The target is a thioredoxin domain-containing protein from Bacteroidia, or possibly one domain of it.

Target sequence: MKKLAFILGILLSVNIAYAGDGKQLAIGDKAVHTDVKMKDVSGAEISLSDASKENGLLVMFSCNTCPFVVAWEDRFNEVKEWADNNEVGMIVLNSNYQERDGADSFDEMKKKAEAEGYNFNYVVDKDSKIANAFGGQTTPHVFLFDGDMKLAYKGAIDDNYKDAEGVKQAYLKEALVSLGNDKNIAIAETKPLGCGIKRKVD

Starting nanobody, numbered sequentially along the chain: QVQLVESGGGLVQAEGSLRLSCLVSGDTSDIIELGWYRQAPGKQREFVARISYSGSIRYADSVRGRFTISKDNSKKTLYLQMGSLQPEDTAVYYCRLVALEYYWGQGTQVTVSS

Co-folded model of the target and the binder:
Amino acid sequence: MKKLAFILGILLSVNIAYAGDGKQLAIGDKAVHTDVKMKDVSGAEISLSDASKENGLLVMFSCNTCPFVVAWEDRFNEVKEWADNNEVGMIVLNSNYQERDGADSFDEMKKKAEAEGYNFNYVVDKDSKIANAFGGQTTPHVFLFDGDMKLAYKGAIDDNYKDAEGVKQAYLKEALVSLGNDKNIAIAETKPLGCGIKRKVD
Amino acid sequence: QVQLVESGGGLVQAEGSLRLSCLVSGDTSDIIELGWYRQAPGKQREFVARISYSGSIRYADSVRGRFTISKDNSKKTLYLQMGSLQPEDTAVYYCRLVALEYYWGQGTQVTVSS
């Protein structure tokens, strides 16, 4: 009987582990780790809370060398403009722990931001902490939080990584506009497309 | 697969000009970006210029106004027109193609004498 009671406690622990492991934030979930300071390419220390605005926060997972990032990145400054126009903050995270000593080093992040003229905060997600907590999958992958820091949209920027003029579904733009006008987001979730995040795996 | 072959390098006097070419061969259906990088002796490889699939162009600050990137899709060739060359422009120049994989050429030497 005494070992059976400990086995039941272990089973509860196993259930908790399954429920939490690899889970992506669902629509309506609160952002977590919002006070964790992250090193920006400017040298400043920026948290998700620091980056948020009245109507929310756009978090985008990115990196330096993913071809899907390269294909979409001409639109990143325009995404910043859409966010600003709707009083939504924007912060972009490099979560590629496995590449931190090479292609995704802080020095390479600075070079990338300069070469591409990034007009937004581009920060090191140390140890993939935010990516692991959010369940980020790819670069790019966007998570849009509302003014209460509840997840309102997640997924892709749009439906055409290669050709901005060929976009038929501007998912993120429509989500930002809806959020800024206090309207329900019609498409709250889409499938991200990109390179797998080179995260820290425990 | 994709192959990149640079040409047009050489020795030039300061304030001179060169035009580099990069011939792209193989399956080019998935090109996202074409660009030029350079590496001087003892230095890290650095960005020079790139042109995206959509035709968007960016230059490094050190070459803006002196260098012009262009492409000719019919000839499958990327160009770098280099003007007002200085000794600091001396490097091996590399063509890079971004698709789902990265491709590099073998490089062409540019030497600018004072």

Every structure and outcome described here comes from computer prediction, with nothing measured.

Q: True or false: compared with the starting design, our first incumbent, mutating the binder from S to E at position 29 and Y to F at position 102 changes predicted binding very little.

A: False; predicted binding deteriorates sharply. In the incumbent, the backbone of S29 in CDR1 hydrogen-bonds to target K162. Y102 in CDR3 rests against target T65 and P67 and hydrogen-bonds to the T65 backbone. Phenylalanine lacks the hydroxyl for that bond, but the variant cannot be placed reliably, so either mutation could be responsible.

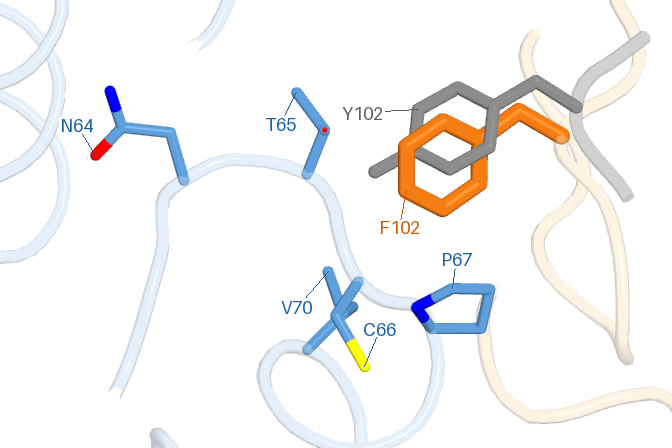
Y to F at position 102 near target T65 and P67, with the old side chain gray, the new one orange and target residues blue. Each close-up shows one of several predicted models, with close polar atoms joined by dashes; only those that persist from model to model count as bonds in the text.

Q: Were the binder to carry S to I at position 29 and I to F at position 32, how would it fare against the target?

A: Likely far worse than the incumbent. Binder I32, in CDR1, nestles against a hydrophobic patch formed by target P67, V70, A71 and Y161. A rigid ring may be too bulky there, though the variant has no dependable pose to show it.

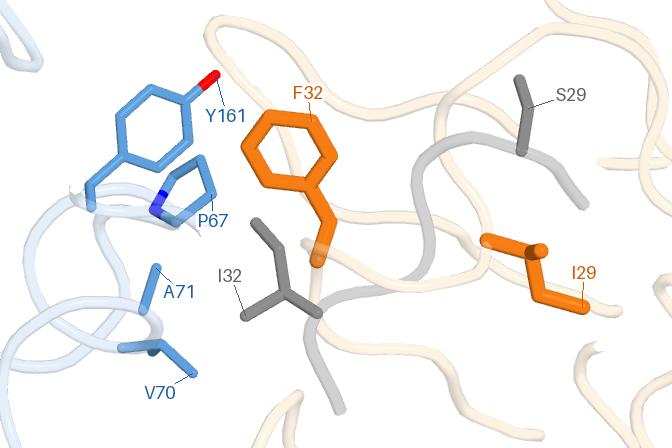
I to F at position 32 and S to I at position 29, with target P67, V70, A71 and Y161.

Q: Are S to L at position 29 and A to E at position 99 likely to make the binder stickier?

A: No, likely much less sticky, and its placement becomes uncertain. Binder A99 in CDR3 only grazes target P67, a nonpolar neighbor with little to offer a charge. Position 29 is also suspect, since all three variants with a larger residue there have fared badly.

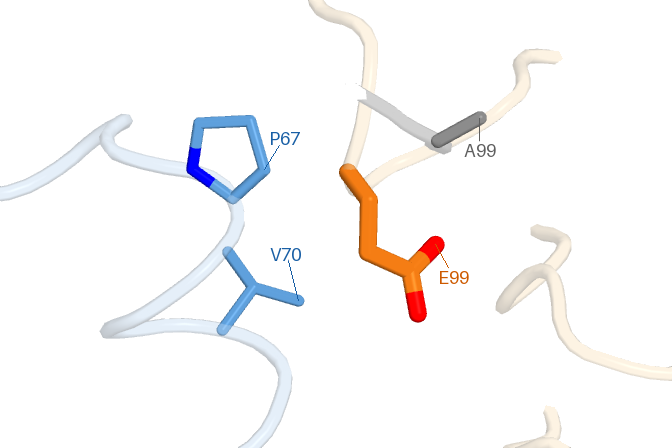
A to E at position 99 near target P67 and V70, with the variant overlaid on the earlier design's pose.

Q: True or false: I to V at position 31 and R to K at position 50 change predicted binding very little.

A: True, and the incumbent stays. Position 31 gives up only a faint touch on target K162. In CDR2, R50 forms salt bridges with target D74 and E116, whereas K50 pairs with E73 and E116. Binder S52 loses its hydrogen bond to D74, but keeping a positive charge beside this acidic cluster seems to suffice.

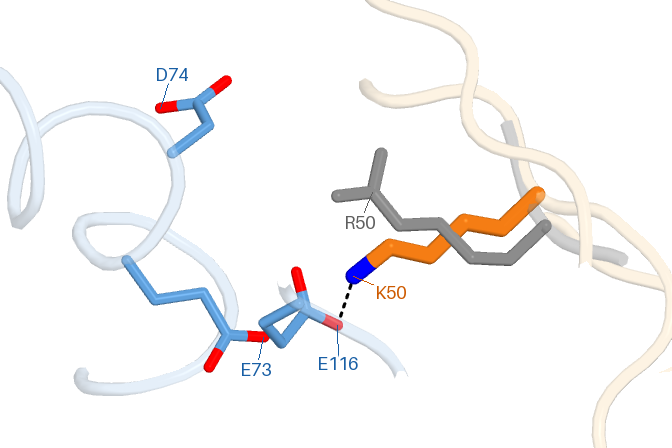
R to K at position 50, with target E73, D74 and E116.

Q: Were the binder to carry S to T at position 29 and S to R at position 52, how would it fare?

A: Likely better, and this variant becomes the incumbent. T29 keeps the backbone bond to target K162. Where S52 in CDR2 offers a hydrogen bond to target D74, R52 lies along V70, E73 and D74 and forms salt bridges with E73, D74 and E116. Binder E33 also no longer sits close to the like-charged E73. The arginine plausibly drives the gain despite nearing the target's positive K112, although it is not tested alone.

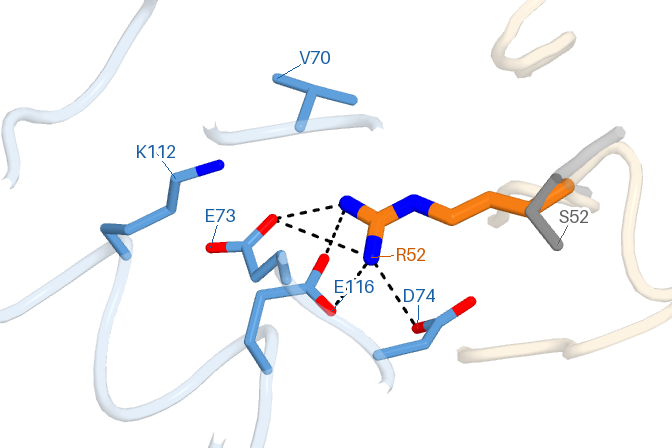
S to R at position 52, with target V70, E73, D74, K112 and E116.

Q: Are R to N at position 52 and L to I at position 100 likely to make the binder stickier?

A: No, likely far less sticky, with no trustworthy pose. Short, neutral asparagine cannot reproduce the salt bridges of R52. In CDR3, L100 leans on target F68, and isoleucine, which branches nearer the backbone, may fit that ring less well.

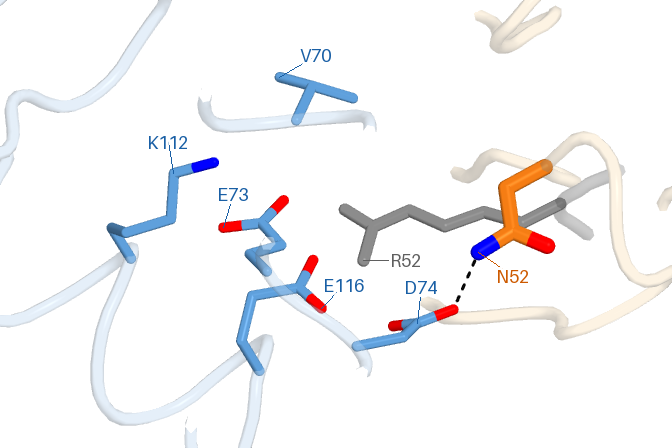
R to N at position 52, with target E73, D74 and E116.

Q: True or false: S to R at position 56 and V to I at position 98 change predicted binding very little.

A: False; predicted binding improves, and both mutations join the incumbent. In CDR2, R56 replaces serine's hydrogen bond to target D74 with close contact and a salt bridge, while binder R50 gives up its own bridge to D74. In CDR3, V98 only brushes target V70, whereas the larger I98 sits against both P67 and V70. Better charge pairing and fuller hydrophobic contact may each contribute.

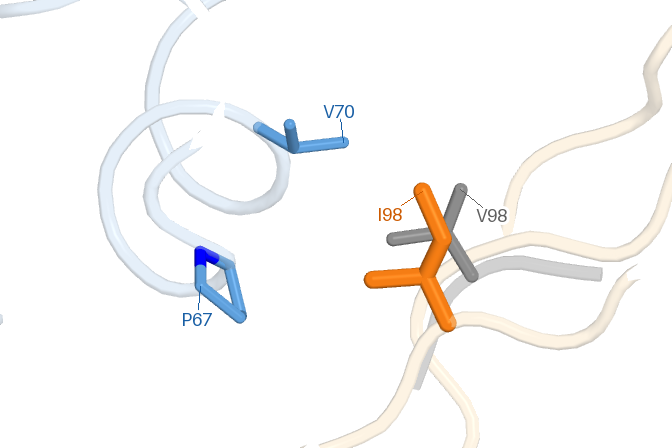
V to I at position 98, with target P67 and V70.

Q: Were the binder to carry I to T at position 32 and Y to W at position 102, how would it fare?

A: Likely much worse than the incumbent, and no reliable complex emerges. Threonine brings a smaller, polar side chain to the hydrophobic patch around target V70. Tryptophan is bulkier than tyrosine and lacks its hydroxyl for the target's T65 backbone. Either could upset the fit.

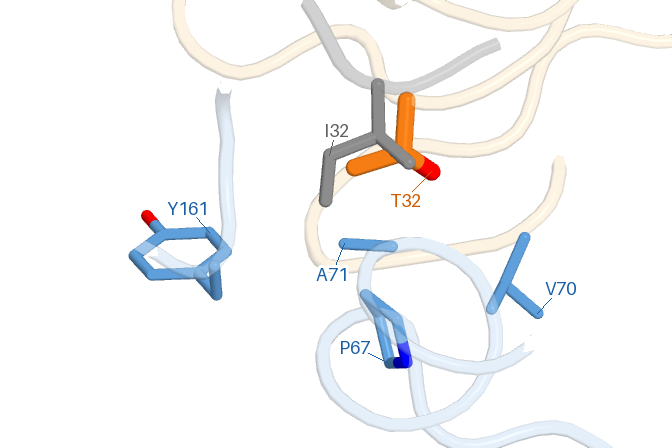
I to T at position 32, with target P67, V70, A71 and Y161.

Q: Are R to N at position 52 and R to E at position 56 likely to make the binder stickier?

A: No, likely much less sticky, and the prediction cannot settle on a pose. Both arginines pair with the target's acidic cluster. Removing one charge and reversing the other, right beside target D74, probably turns attraction into repulsion.

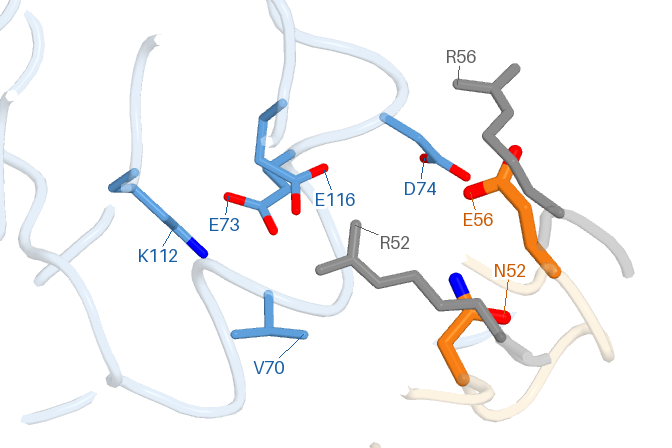
R to N at position 52 and R to E at position 56, with target E73, D74 and E116.

Q: True or false: I to H at position 32 and Y to R at position 102 change predicted binding very little.

A: False; predicted binding falls steeply, and the pose is uncertain. Both mutations bring more polar side chains next to target P67, where I32 and Y102 supply nonpolar surface. Arginine's apparent value near the target's acids may not extend to this patch.

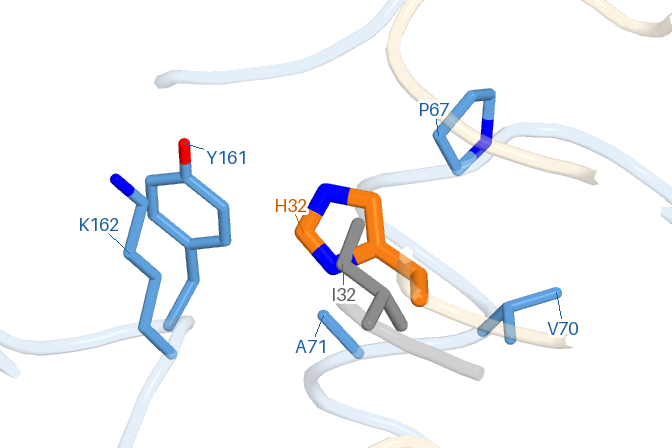
I to H at position 32, with target P67, V70, A71 and Y161.

Q: Were the binder to carry Y to Q at position 53 and R to F at position 58, how would it fare?

A: Likely far worse than the incumbent. In CDR2, Y53 lies against target K162 and D163, while Q53 makes no lasting contact. F58 touches target A115 and E116 but cannot keep the R58 salt bridge to E116. Binder R56 picks up a bridge there, yet T29 loses its bond to target K162 and I32 leaves Y161. Weakening the hold on this target loop may explain the drop.

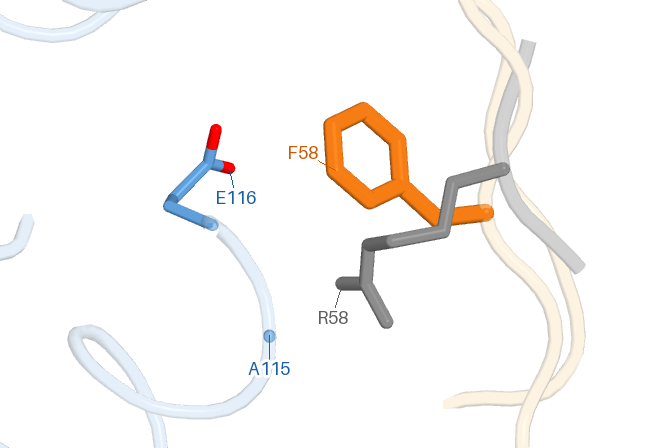
R to F at position 58, with target A115 and E116.

Q: Are S to G at position 54 and Y to M at position 102 likely to make the binder stickier?

A: No, likely far less sticky. Glycine removes a marginal CDR2 contact with target D74, and methionine keeps none of tyrosine's contacts with target T65 and P67. Binder I32 also loses target Y161, and R56 its bridge to D74, despite new framework contacts elsewhere. Losing Y102 is the likelier cause, consistent with every other replacement there.

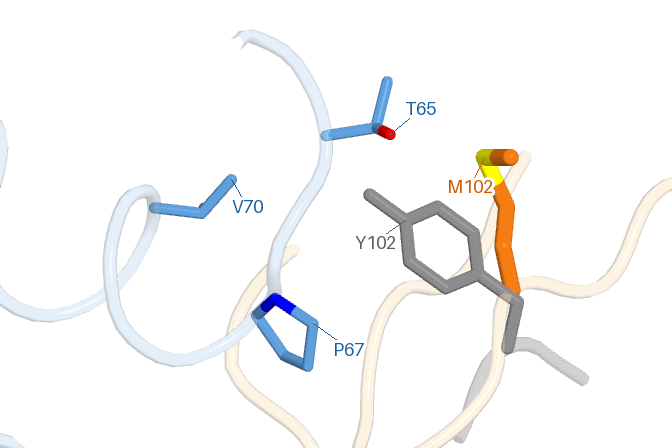
Y to M at position 102, with target T65, P67 and V70.

Q: True or false: R to S at position 52 and R to S at position 56 change predicted binding very little.

A: False; predicted binding deteriorates greatly, leaving no credible pose. The starting serines return, and they cannot form salt bridges with target E73, D74 or E116. T29 and I98 remain, so the arginines matter as a pair in this incumbent.

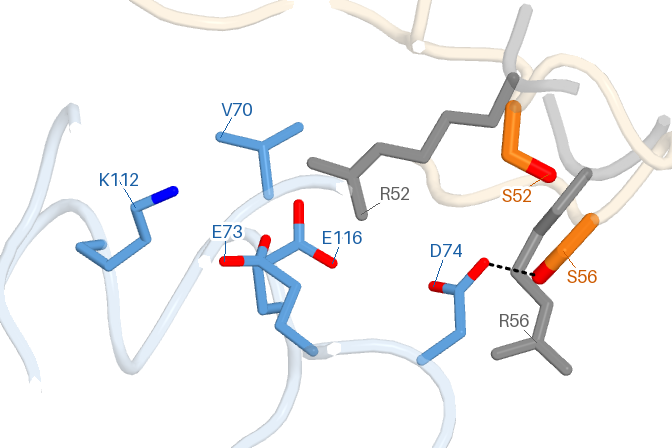
R to S at positions 52 and 56, with target E73, D74 and E116.

Q: Were the binder to carry I to W at position 31 and Y to F at position 53, how would it fare?

A: Likely better, making this the new incumbent. I31 has no stable target contact, and W31 just skims target K162. F53 rests on K162 and D163 as tyrosine does, suggesting the ring is sufficient. Binder D30 loses its salt bridge to K162, so the contacts do not readily explain the gain.

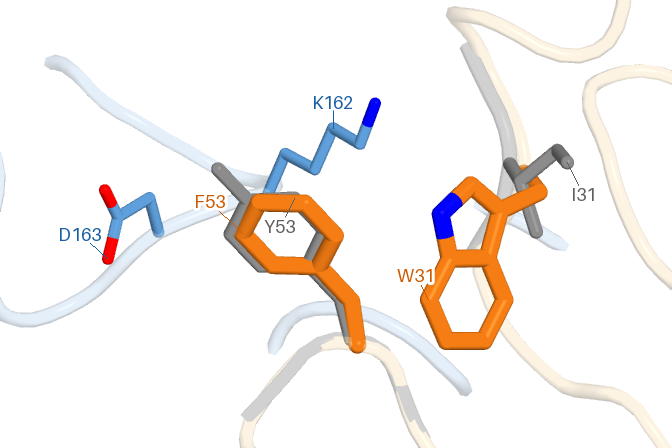
Y to F at position 53 and I to W at position 31, with target K162 and D163.

Q: Are F to Y at position 53 and S to T at position 54 likely to make the binder stickier?

A: No, likely much less sticky. Y53 keeps the ring contacts and adds hydrogen bonds to target R75 and the backbones of A71 and Y161. T54 bonds to target D74 as S54 does. Binder D30 regains its salt bridge, though T29 loses its bond to target K162. The mostly added contacts leave this drop unexplained.

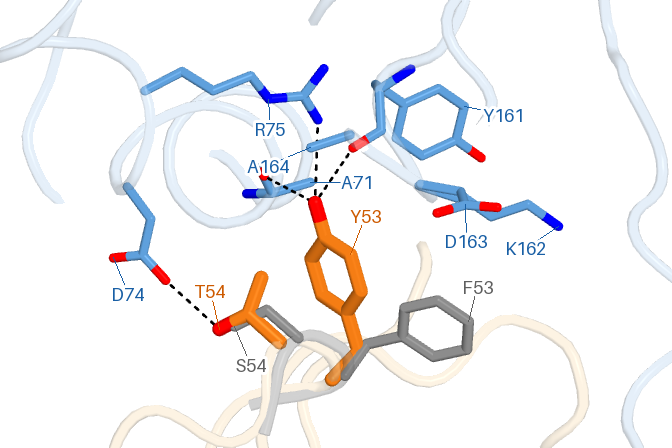
F to Y at position 53 and S to T at position 54, with target A71, D74, R75, Y161, K162 and D163.

Q: True or false: D to Y at position 30 and A to L at position 99 change predicted binding very little.

A: False; predicted binding is far weaker. In CDR1, Y30 presses against target K162, which D30 only grazes, and L99 stays as marginal to target P67 as alanine. Losing a negative charge near the lysine might matter, but the contacts offer no clear cause.

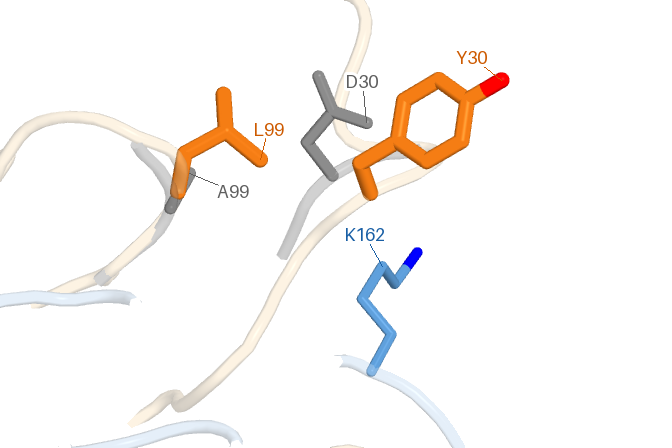
D to Y at position 30 and A to L at position 99, with target K162.

The best design overall carries T29, W31, R52, F53, R56 and I98. It is predicted to bind far better than the start, with a confidently modelled interface.

Final sequence: QVQLVESGGGLVQAEGSLRLSCLVSGDTTDWIELGWYRQAPGKQREFVARIRFSGRIRYADSVRGRFTISKDNSKKTLYLQMGSLQPEDTAVYYCRLIALEYYWGQGTQVTVSS

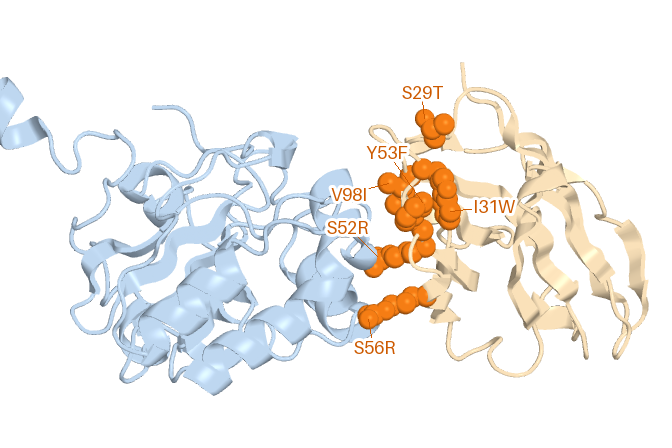
The final complex, with the target pale blue, the binder pale orange and side chains that differ from the start as orange spheres.

The predictions favor a binder that matches three regions of this target. The acidic cluster of E73, D74 and E116 wants positive side chains from CDR2: arginines at 52, 56 and 58, and arginine or lysine at 50. The patch around P67, F68 and V70 wants close-fitting hydrophobic residues, here binder I32, I98 and L100, with Y102 bonding to the target's T65 backbone. The loop from Y161 to D163 suits an aromatic ring at binder position 53 and a small residue at 29 whose backbone reaches K162.

The predictions discourage stripping or reversing the CDR2 charges, replacing I32 or Y102, placing large residues at 29 or 99, and assuming that extra hydrogen bonds must help. Because the mutations come in pairs, advice about any single position remains an inference.